# Side chains at the interface of a minibinder and a DUF1257 protein

The target was the DUF1257 domain-containing protein of *Synechococcus elongatus*.

Target sequence: MSHFSTLRTKISDAVILKQSLRDLGIAVQENADVRGYNGQRVRADLVATLEGDYDLGWSRNSDGSFDLIADLWGVAKKHNQTELINAINQKYAVNKTLAEVKRPGLSNANVKLVLQ

Starting binder: NPYIEKVRKIKLKKLLKRMREIHQIIKDHVGGPNPKSSMRVSDGGKDSEGNDLLRIKITVITLDNGRKLTVTAYFYFSPKKENEIPKDIWIDQQ

In silico complex, binder last:
């Protein structure tokens, strides 16, 4: 409708997503509004509160995955949105991988994850 | 001893299934729309007691804004000594 985009993601674990945002030093709110252009707001299940007037949000779909909801043009005014989204995705992948390794049957694994 | 070998094969099969799930997690989140990826099993050297280790290497490659991005994960397992594998979690970014 407005300047908000909705992008489907493969993120399904809210606990890991919240942990990943906090690991990056990004404030997290639950059940909050995502700030957009001209004071527009959209409710999301999780909101990353960014410097500036714009946020990133995530809302869970019926299949358990999250959509990313944001005014990405607005976010880009103060952030490199591609690098920010990539950093969030990379941190999520690391945290989810470490959690999966800790499940029974792999808890004794030596894990080295190299990002280049 | 055929019983011991059967148990090792079952454990290896379960390990590989779990590693394929981890491969998909990495691919889903860092691989972008058209990732190039691999999962390879190889010799992992030896632990401090001389027991053989199994290495599983997962590589996911994508391009990000004209820059090649490569994510590599190494997992080391001892099929004989689950509790004796050194735990050394190392994350490096470029």
């Amino acid at each position: 409708m407005s300047h908000f985009s909705t992008l489907r993601t493969k993120i399904s674990d809210a606990v890991i997503l919240k942990q990943s945002l906090r690991d990056l030093g990004i404030a997290v709110q639950e059940n909050a509004d995502v700030r957009g252009y001209n004071g527009q707001r959209v409710r999301a299940d999780l909101v990353a509160t960014l410097e500036g007037d714009y946020d990133l949000g995530w809302s869970r779909n019926s299949d358990g995955s999250f959509d990313l909801i944001a005014d990405l043009w607005g976010v880009a005014k103060k952030h490199n949105q591609t690098e920010l989204i990539n950093a969030i995705n990379q941190k999520y992948a690391v945290n989810k991988t470490l959690a999966e390794v800790k499940r029974p049957g792999l808890s004794n694994a030596n894990v080295k994850l190299v990002l280049q | 001893n055929p019983y011991i070998e059967k148990v090792r094969k079952i454990k290896l099969k379960k390990l590989l299934k779990r590693m394929r799930e981890i491969h998909q997690i990495i691919k889903d989140h860092v691989g972008g729309p058209n990732p190039k990826s691999s999962m390879r099993v190889s010799d992992g050297g030896k632990d401090s007691e001389g027991n053989d280790l199994l290495r599983i290497k997962i590589t996911v490659i994508t391009l990000d804004n004209g820059r090649k991005l490569t994510v590599t994960a190494y997992f080391y397992f001892s099929p004989k000594k689950e509790n004796e594998i050194p735990k050394d979690i190392w994350i490096d970014q470029q």

All structures and binding changes described here were computed, and none was checked by measurement.

## The binder's helix and strands

Step 1 put L15G/L69V into the binder, and predicted affinity fell. Neither the start nor the variant could be placed reliably on the target, so contacts offered no explanation. Glycine may have destabilized helix 1, while valine shortened a hydrophobic side chain on strand 3.

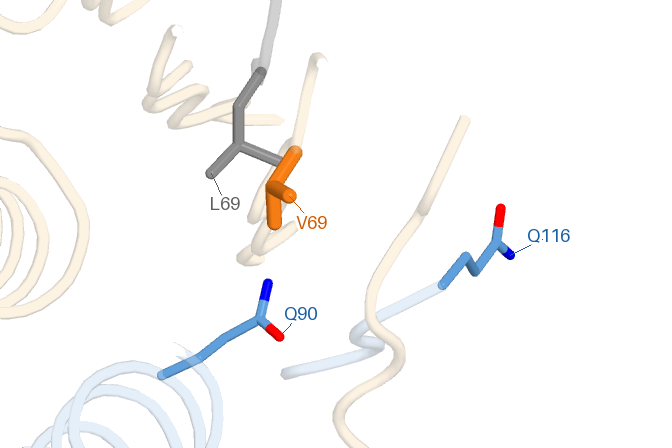
L69V near target Gln90 and Gln116, with the old side chain gray, the new one orange and target residues blue. Only one of the repeated predictions is pictured each time, with dashes for its possible hydrogen bonds; the text counts only contacts that most of the models share.

In step 2, M19H/E82D was judged likely to weaken binding relative to the current lead, still the starting design. The binding geometry remained uncertain. The substitutions made helix 1 more polar and shortened an acidic side chain on strand 4.

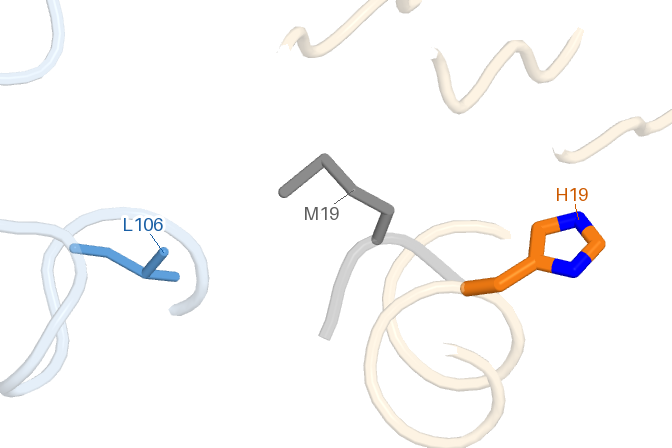
M19H beside target Leu106.

Step 3 assessed R18L/I25A, which underperformed the current lead in the prediction. Helix 1 lost both a positive charge and a branched hydrophobic side chain, but no dependable model showed which mattered.

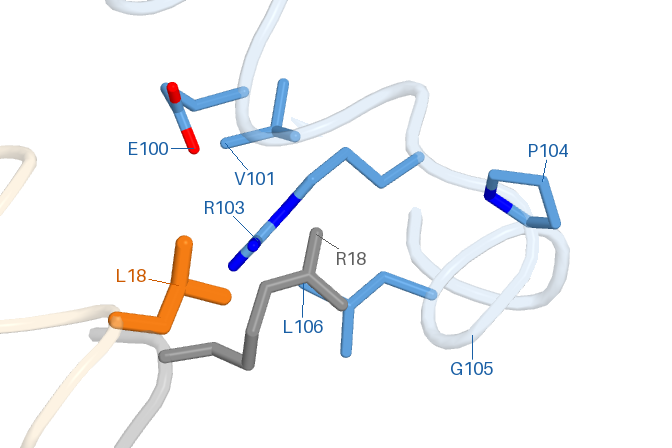
R18L with target Glu100, Val101 and Arg103 through Leu106.

The N83T/D88W variant of step 4 was predicted to bind less tightly. Its contacts were unresolved, though exchanging a small acid for a bulky indole was the more drastic of these strand 4 changes.

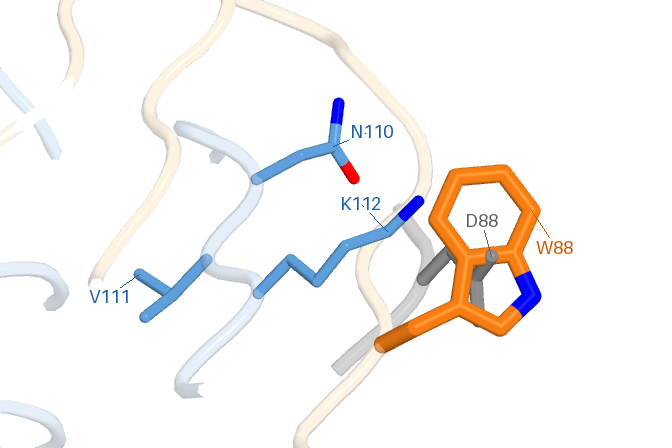
D88W with target Asn110, Val111 and Lys112.

According to the prediction for step 5, E49D/W90V made the binder no better or worse at holding the target. Shortening a loop acid and removing a ring from strand 4 left its placement unsettled, and neither substitution was kept.

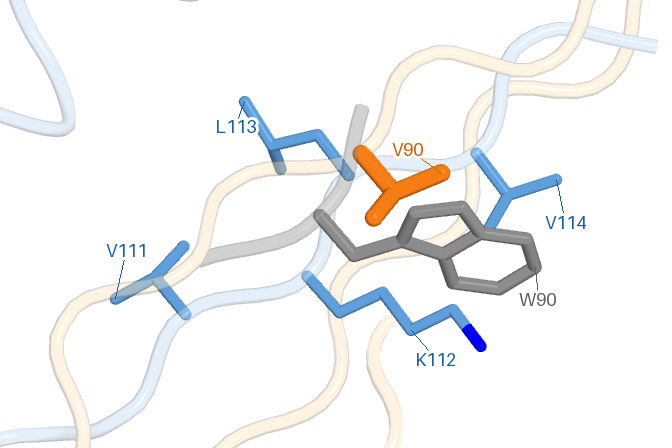
W90V alongside target Val111 through Val114.

In step 6, N65D/D88E probably made no difference to modelled binding. The variant could be placed, with binder Glu88 grazing target Asn110 and loop residue Asp65 making no lasting contact. The start remained the current lead.

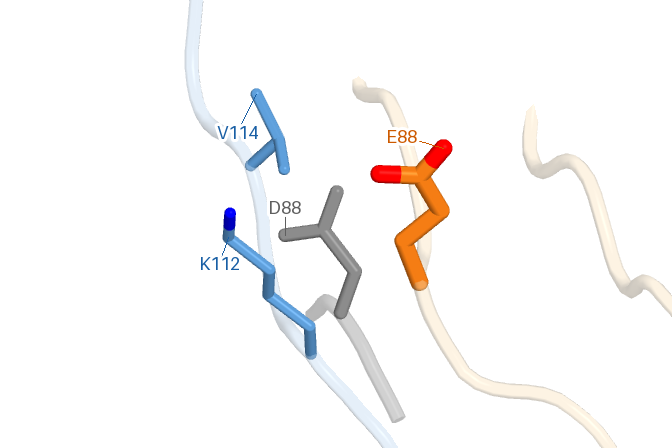
D88E in superimposed binders, with target Lys112 and Val114.

With I25Y/P86L in step 7, predicted affinity dropped. Helix 1 gained an aromatic ring and strand 4 lost a proline's backbone restraint, but there was no trustworthy complex to interpret.

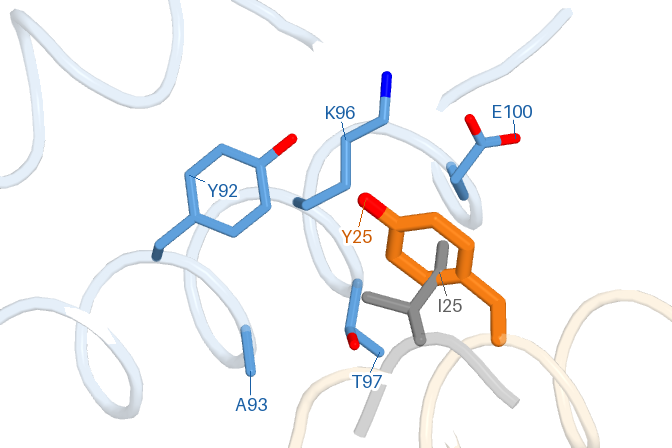
I25Y with target Tyr92, Ala93, Lys96, Thr97 and Glu100.

Step 8, H29Y/L69I, was expected to be detrimental to binding. It enlarged a ring on helix 1 and moved a side-chain branch closer to the backbone of strand 3. Again, contacts could not be assigned.

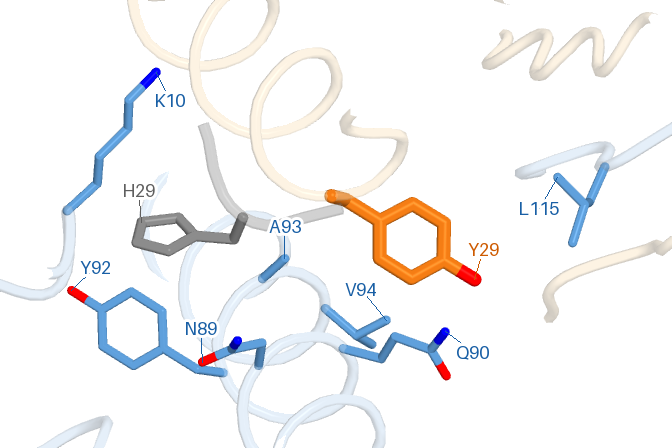
H29Y with target Lys10, Gln90, Tyr92 and Ala93.

Assessed in step 9, T70I/A73Y fell short of the current lead in computed binding. Both substitutions added bulk to strand 3, though without a settled complex, crowding was only a guess.

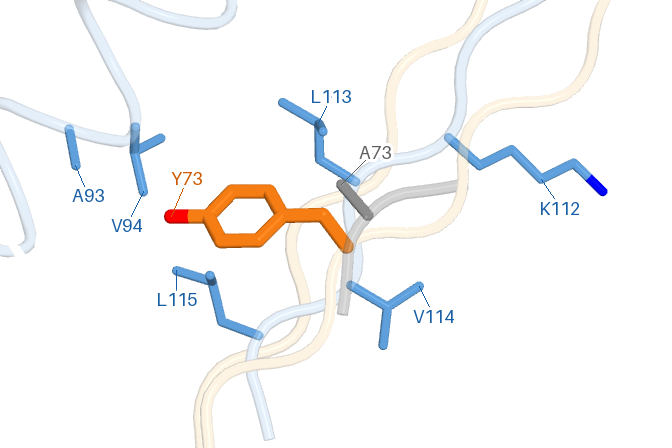
A73Y with target Ala93, Val94 and Lys112 through Leu115.

The I22T/F75L variant of step 10 bound less tightly in the prediction. Its orientation was uncertain, but reducing nonpolar surface on both helix 1 and strand 3 may have weakened packing. The start was retained.

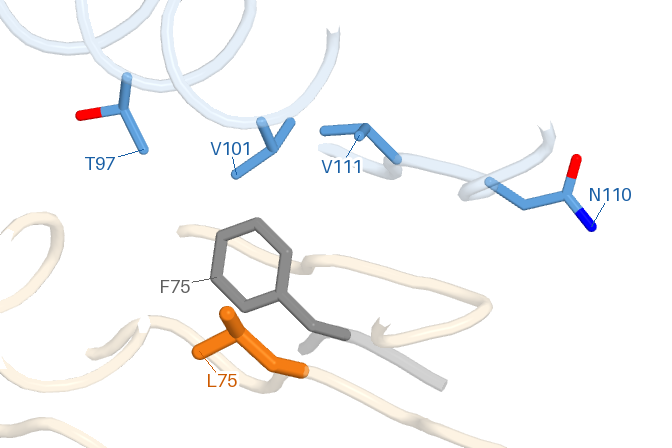
F75L with target Thr97, Val101, Asn110 and Val111.

## Strand 3 and its surroundings

According to the prediction for step 11, N65S/L69M made the binder far better at holding the target, and this variant became the current lead. The previously uncertain complex was now well defined, with binder Met69 resting against Ala93 and Val94 on the target's helix and Leu113 and Leu115 on its strand. Flexible, unbranched methionine plausibly fitted this hydrophobic patch better than leucine, valine or isoleucine. Binder Ser65 made no persistent contact, although it could have contributed through its loop.

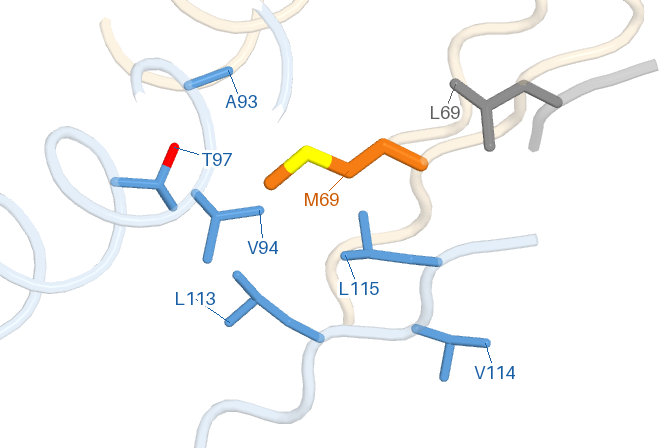
L69M in superimposed binders, with target Ala93, Val94, Thr97 and Leu113 through Leu115.

In step 12, R67P/F75Y was predicted to impair binding severely. In the current lead, binder Arg67 hydrogen-bonded to target Gln90, and binder Phe75 lay against target Leu106 and Ala109. The variant no longer had a reliable placement. Proline cannot replace arginine's hydrogen bonding and often distorts strands, while tyrosine would bring a hydroxyl to a nonpolar contact. Either could explain the loss.

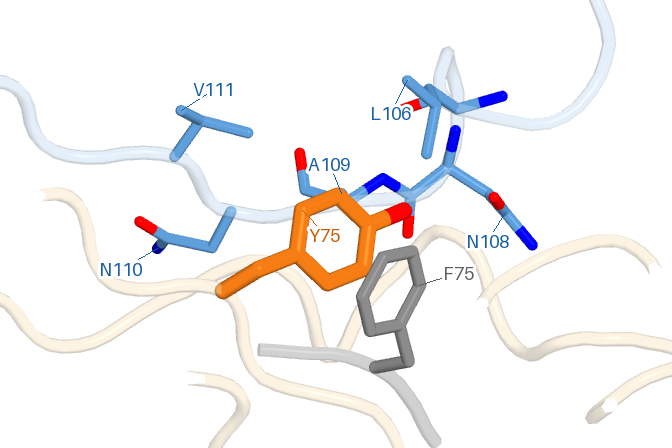
F75Y in superimposed binders, with target Leu106 and Asn108 through Val111.

## The binder's sheet and the target's helix and strand

When step 13 introduced T62N/W90I, predicted affinity rose, and both substitutions were carried forward. Binder position 62, on strand 2, had no stable target contact before or after. Binder Ile90 brushed target Lys112 and Val114, whereas Trp90 had found no consistent partner.

The binder also shifted. Its Arg67 gained a salt bridge to target Glu83 and packing against Ala87 and Gln90, while its Met19 and Ile22 lost contact with target Leu106, and Ile22 also left target Thr97. Isoleucine suits strands, but the benefit may have come from this repositioning, and neither substitution was tested alone.

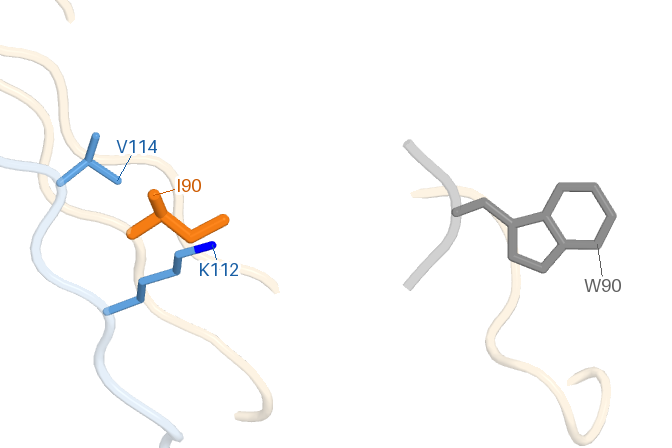
W90I in superimposed binders, with target Lys112 and Val114.

Step 14, V71H/D88L, was expected to be highly detrimental relative to the current lead. Binder Val71 had lightly touched target Thr97, and binder Asp88 had skimmed target Ala109 and Asn110. Afterwards, the complex could not be modelled with confidence. Such faint contacts hardly explained so large a loss, although histidine may have disturbed packing around strand 3.

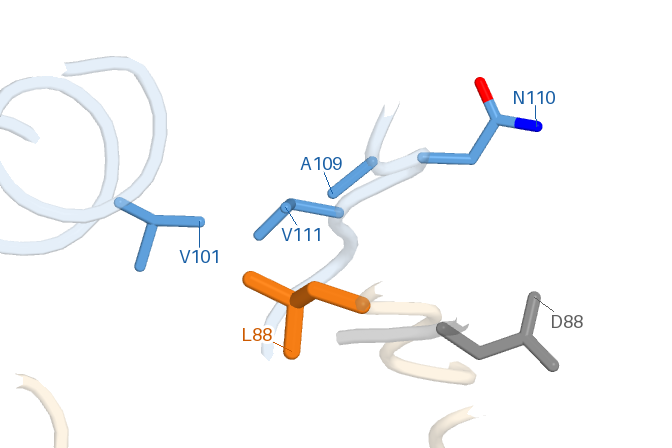
D88L with target Val101, Ala109, Asn110 and Val111.

Step 15 assessed V71S/Q93W, which fell far below the current lead in predicted binding. Binder Ser71 lost valine's light contact with target Thr97. Binder Trp93 still hydrogen-bonded to target Gln90, but packed against that residue instead of Val94. As the binder moved, its Arg67 lost the salt bridge to target Glu83 and contacts with Asn86 and Ala87. New packing of binder Phe75 against target Thr97, and binder Ile91 against target Val94, apparently did not compensate.

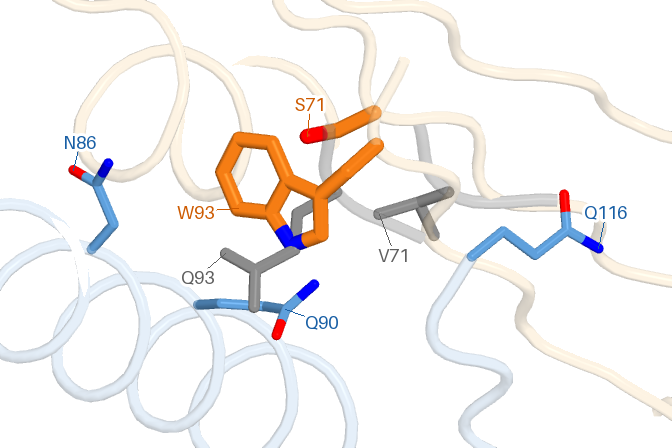
V71S/Q93W in superimposed binders, with target Asn86, Gln90 and Gln116.

The I26N/M69W variant of step 16 was modelled as binding less tightly than the current lead. Binder Asn26 hydrogen-bonded to target Thr97, which isoleucine had only grazed. However, where binder Met69 had covered target Ala93, Val94 and Thr97, tryptophan met Gln90 and Val94.

In the shifted complex, binder Leu15 and Arg18 gained contacts with target Leu106 and Arg103, respectively. Binder His29 left target Ala93, and binder Arg67 lost target Glu83 and Asn86. The rigid indole may have been too large for methionine's site, though the helix substitution could share responsibility.

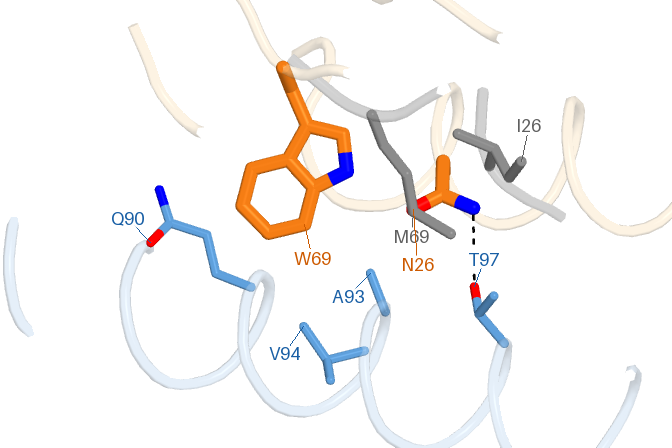
I26N/M69W with target Gln90, Ala93, Val94 and Thr97.

In step 17, E84F/D92E probably improved binding, according to the model, and both strand 4 substitutions were kept. Binder position 84 made no sustained target contact in either form, and Glu92 lay against target Val114 as aspartate had, so local contacts did not explain the gain.

Elsewhere, binder Arg18 gained a hydrogen bond to the backbone of target Arg103, binder Pro86 met target Asn108, and binder Asp88 hydrogen-bonded to target Asn110. A close approach of like charges, binder Glu21 and target Glu100, also disappeared. The pair may therefore have acted indirectly.

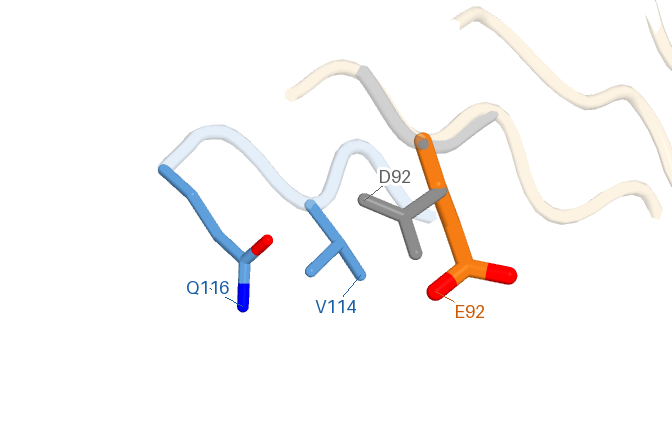
D92E with target Val114 and Gln116.

## What this target wants from a binder

The best design combined T62N/N65S/L69M/E84F/W90I/D92E and was predicted to bind far better than the start.

Final binder: NPYIEKVRKIKLKKLLKRMREIHQIIKDHVGGPNPKSSMRVSDGGKDSEGNDLLRIKITVINLDSGRKMTVTAYFYFSPKKENFIPKDIIIEQQ

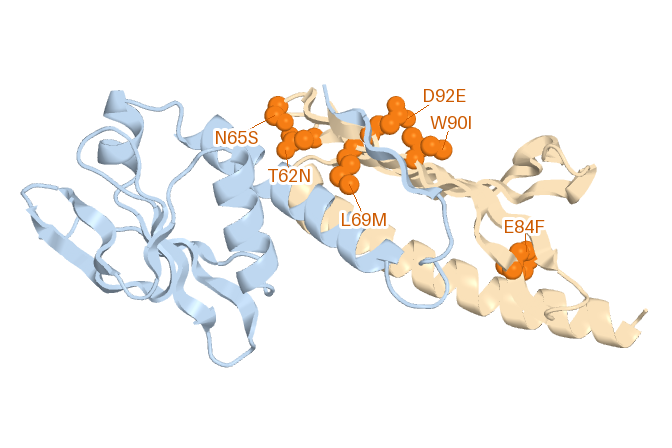
The final complex, with the target pale blue, the binder pale orange and side chains that differ from the start as orange spheres.

The predictions favored a binder that paired with the target's strand and covered the neighboring hydrophobic surface. Binder Lys87, Ile89, Ile91 and Gln93 made backbone hydrogen bonds along target Asn110, Lys112, Val114 and Gln116. Nonpolar binder side chains supplied the cover: flexible Met69 on target Ala93, Val94 and Thr97, Ile91 on target Thr97, Leu98 and Leu113, and Phe75, Pro86 and Ile89 around target Leu106. From helix 1, binder Ile25 leaned on target Lys96 and Glu100, and binder His29 on target Lys10, Ile11, Tyr92 and Ala93.

Around that patch, the models favored complementary polar groups. Binder Arg67 engaged target Glu83 and Gln90, binder Asp28 formed a salt bridge with target Lys10, and binder Arg18 reached the target backbone at Glu100, Arg103 and Pro104. An acid appeared to suit binder position 88, beside target Asn110.

The predictions disfavored variants with branched or bulky residues at binder position 69, polar residues at 71, hydrophobic residues at 88, proline at 67 or replacements for Phe75. Because every substitution was tested as part of a pair, these individual preferences remain inferences.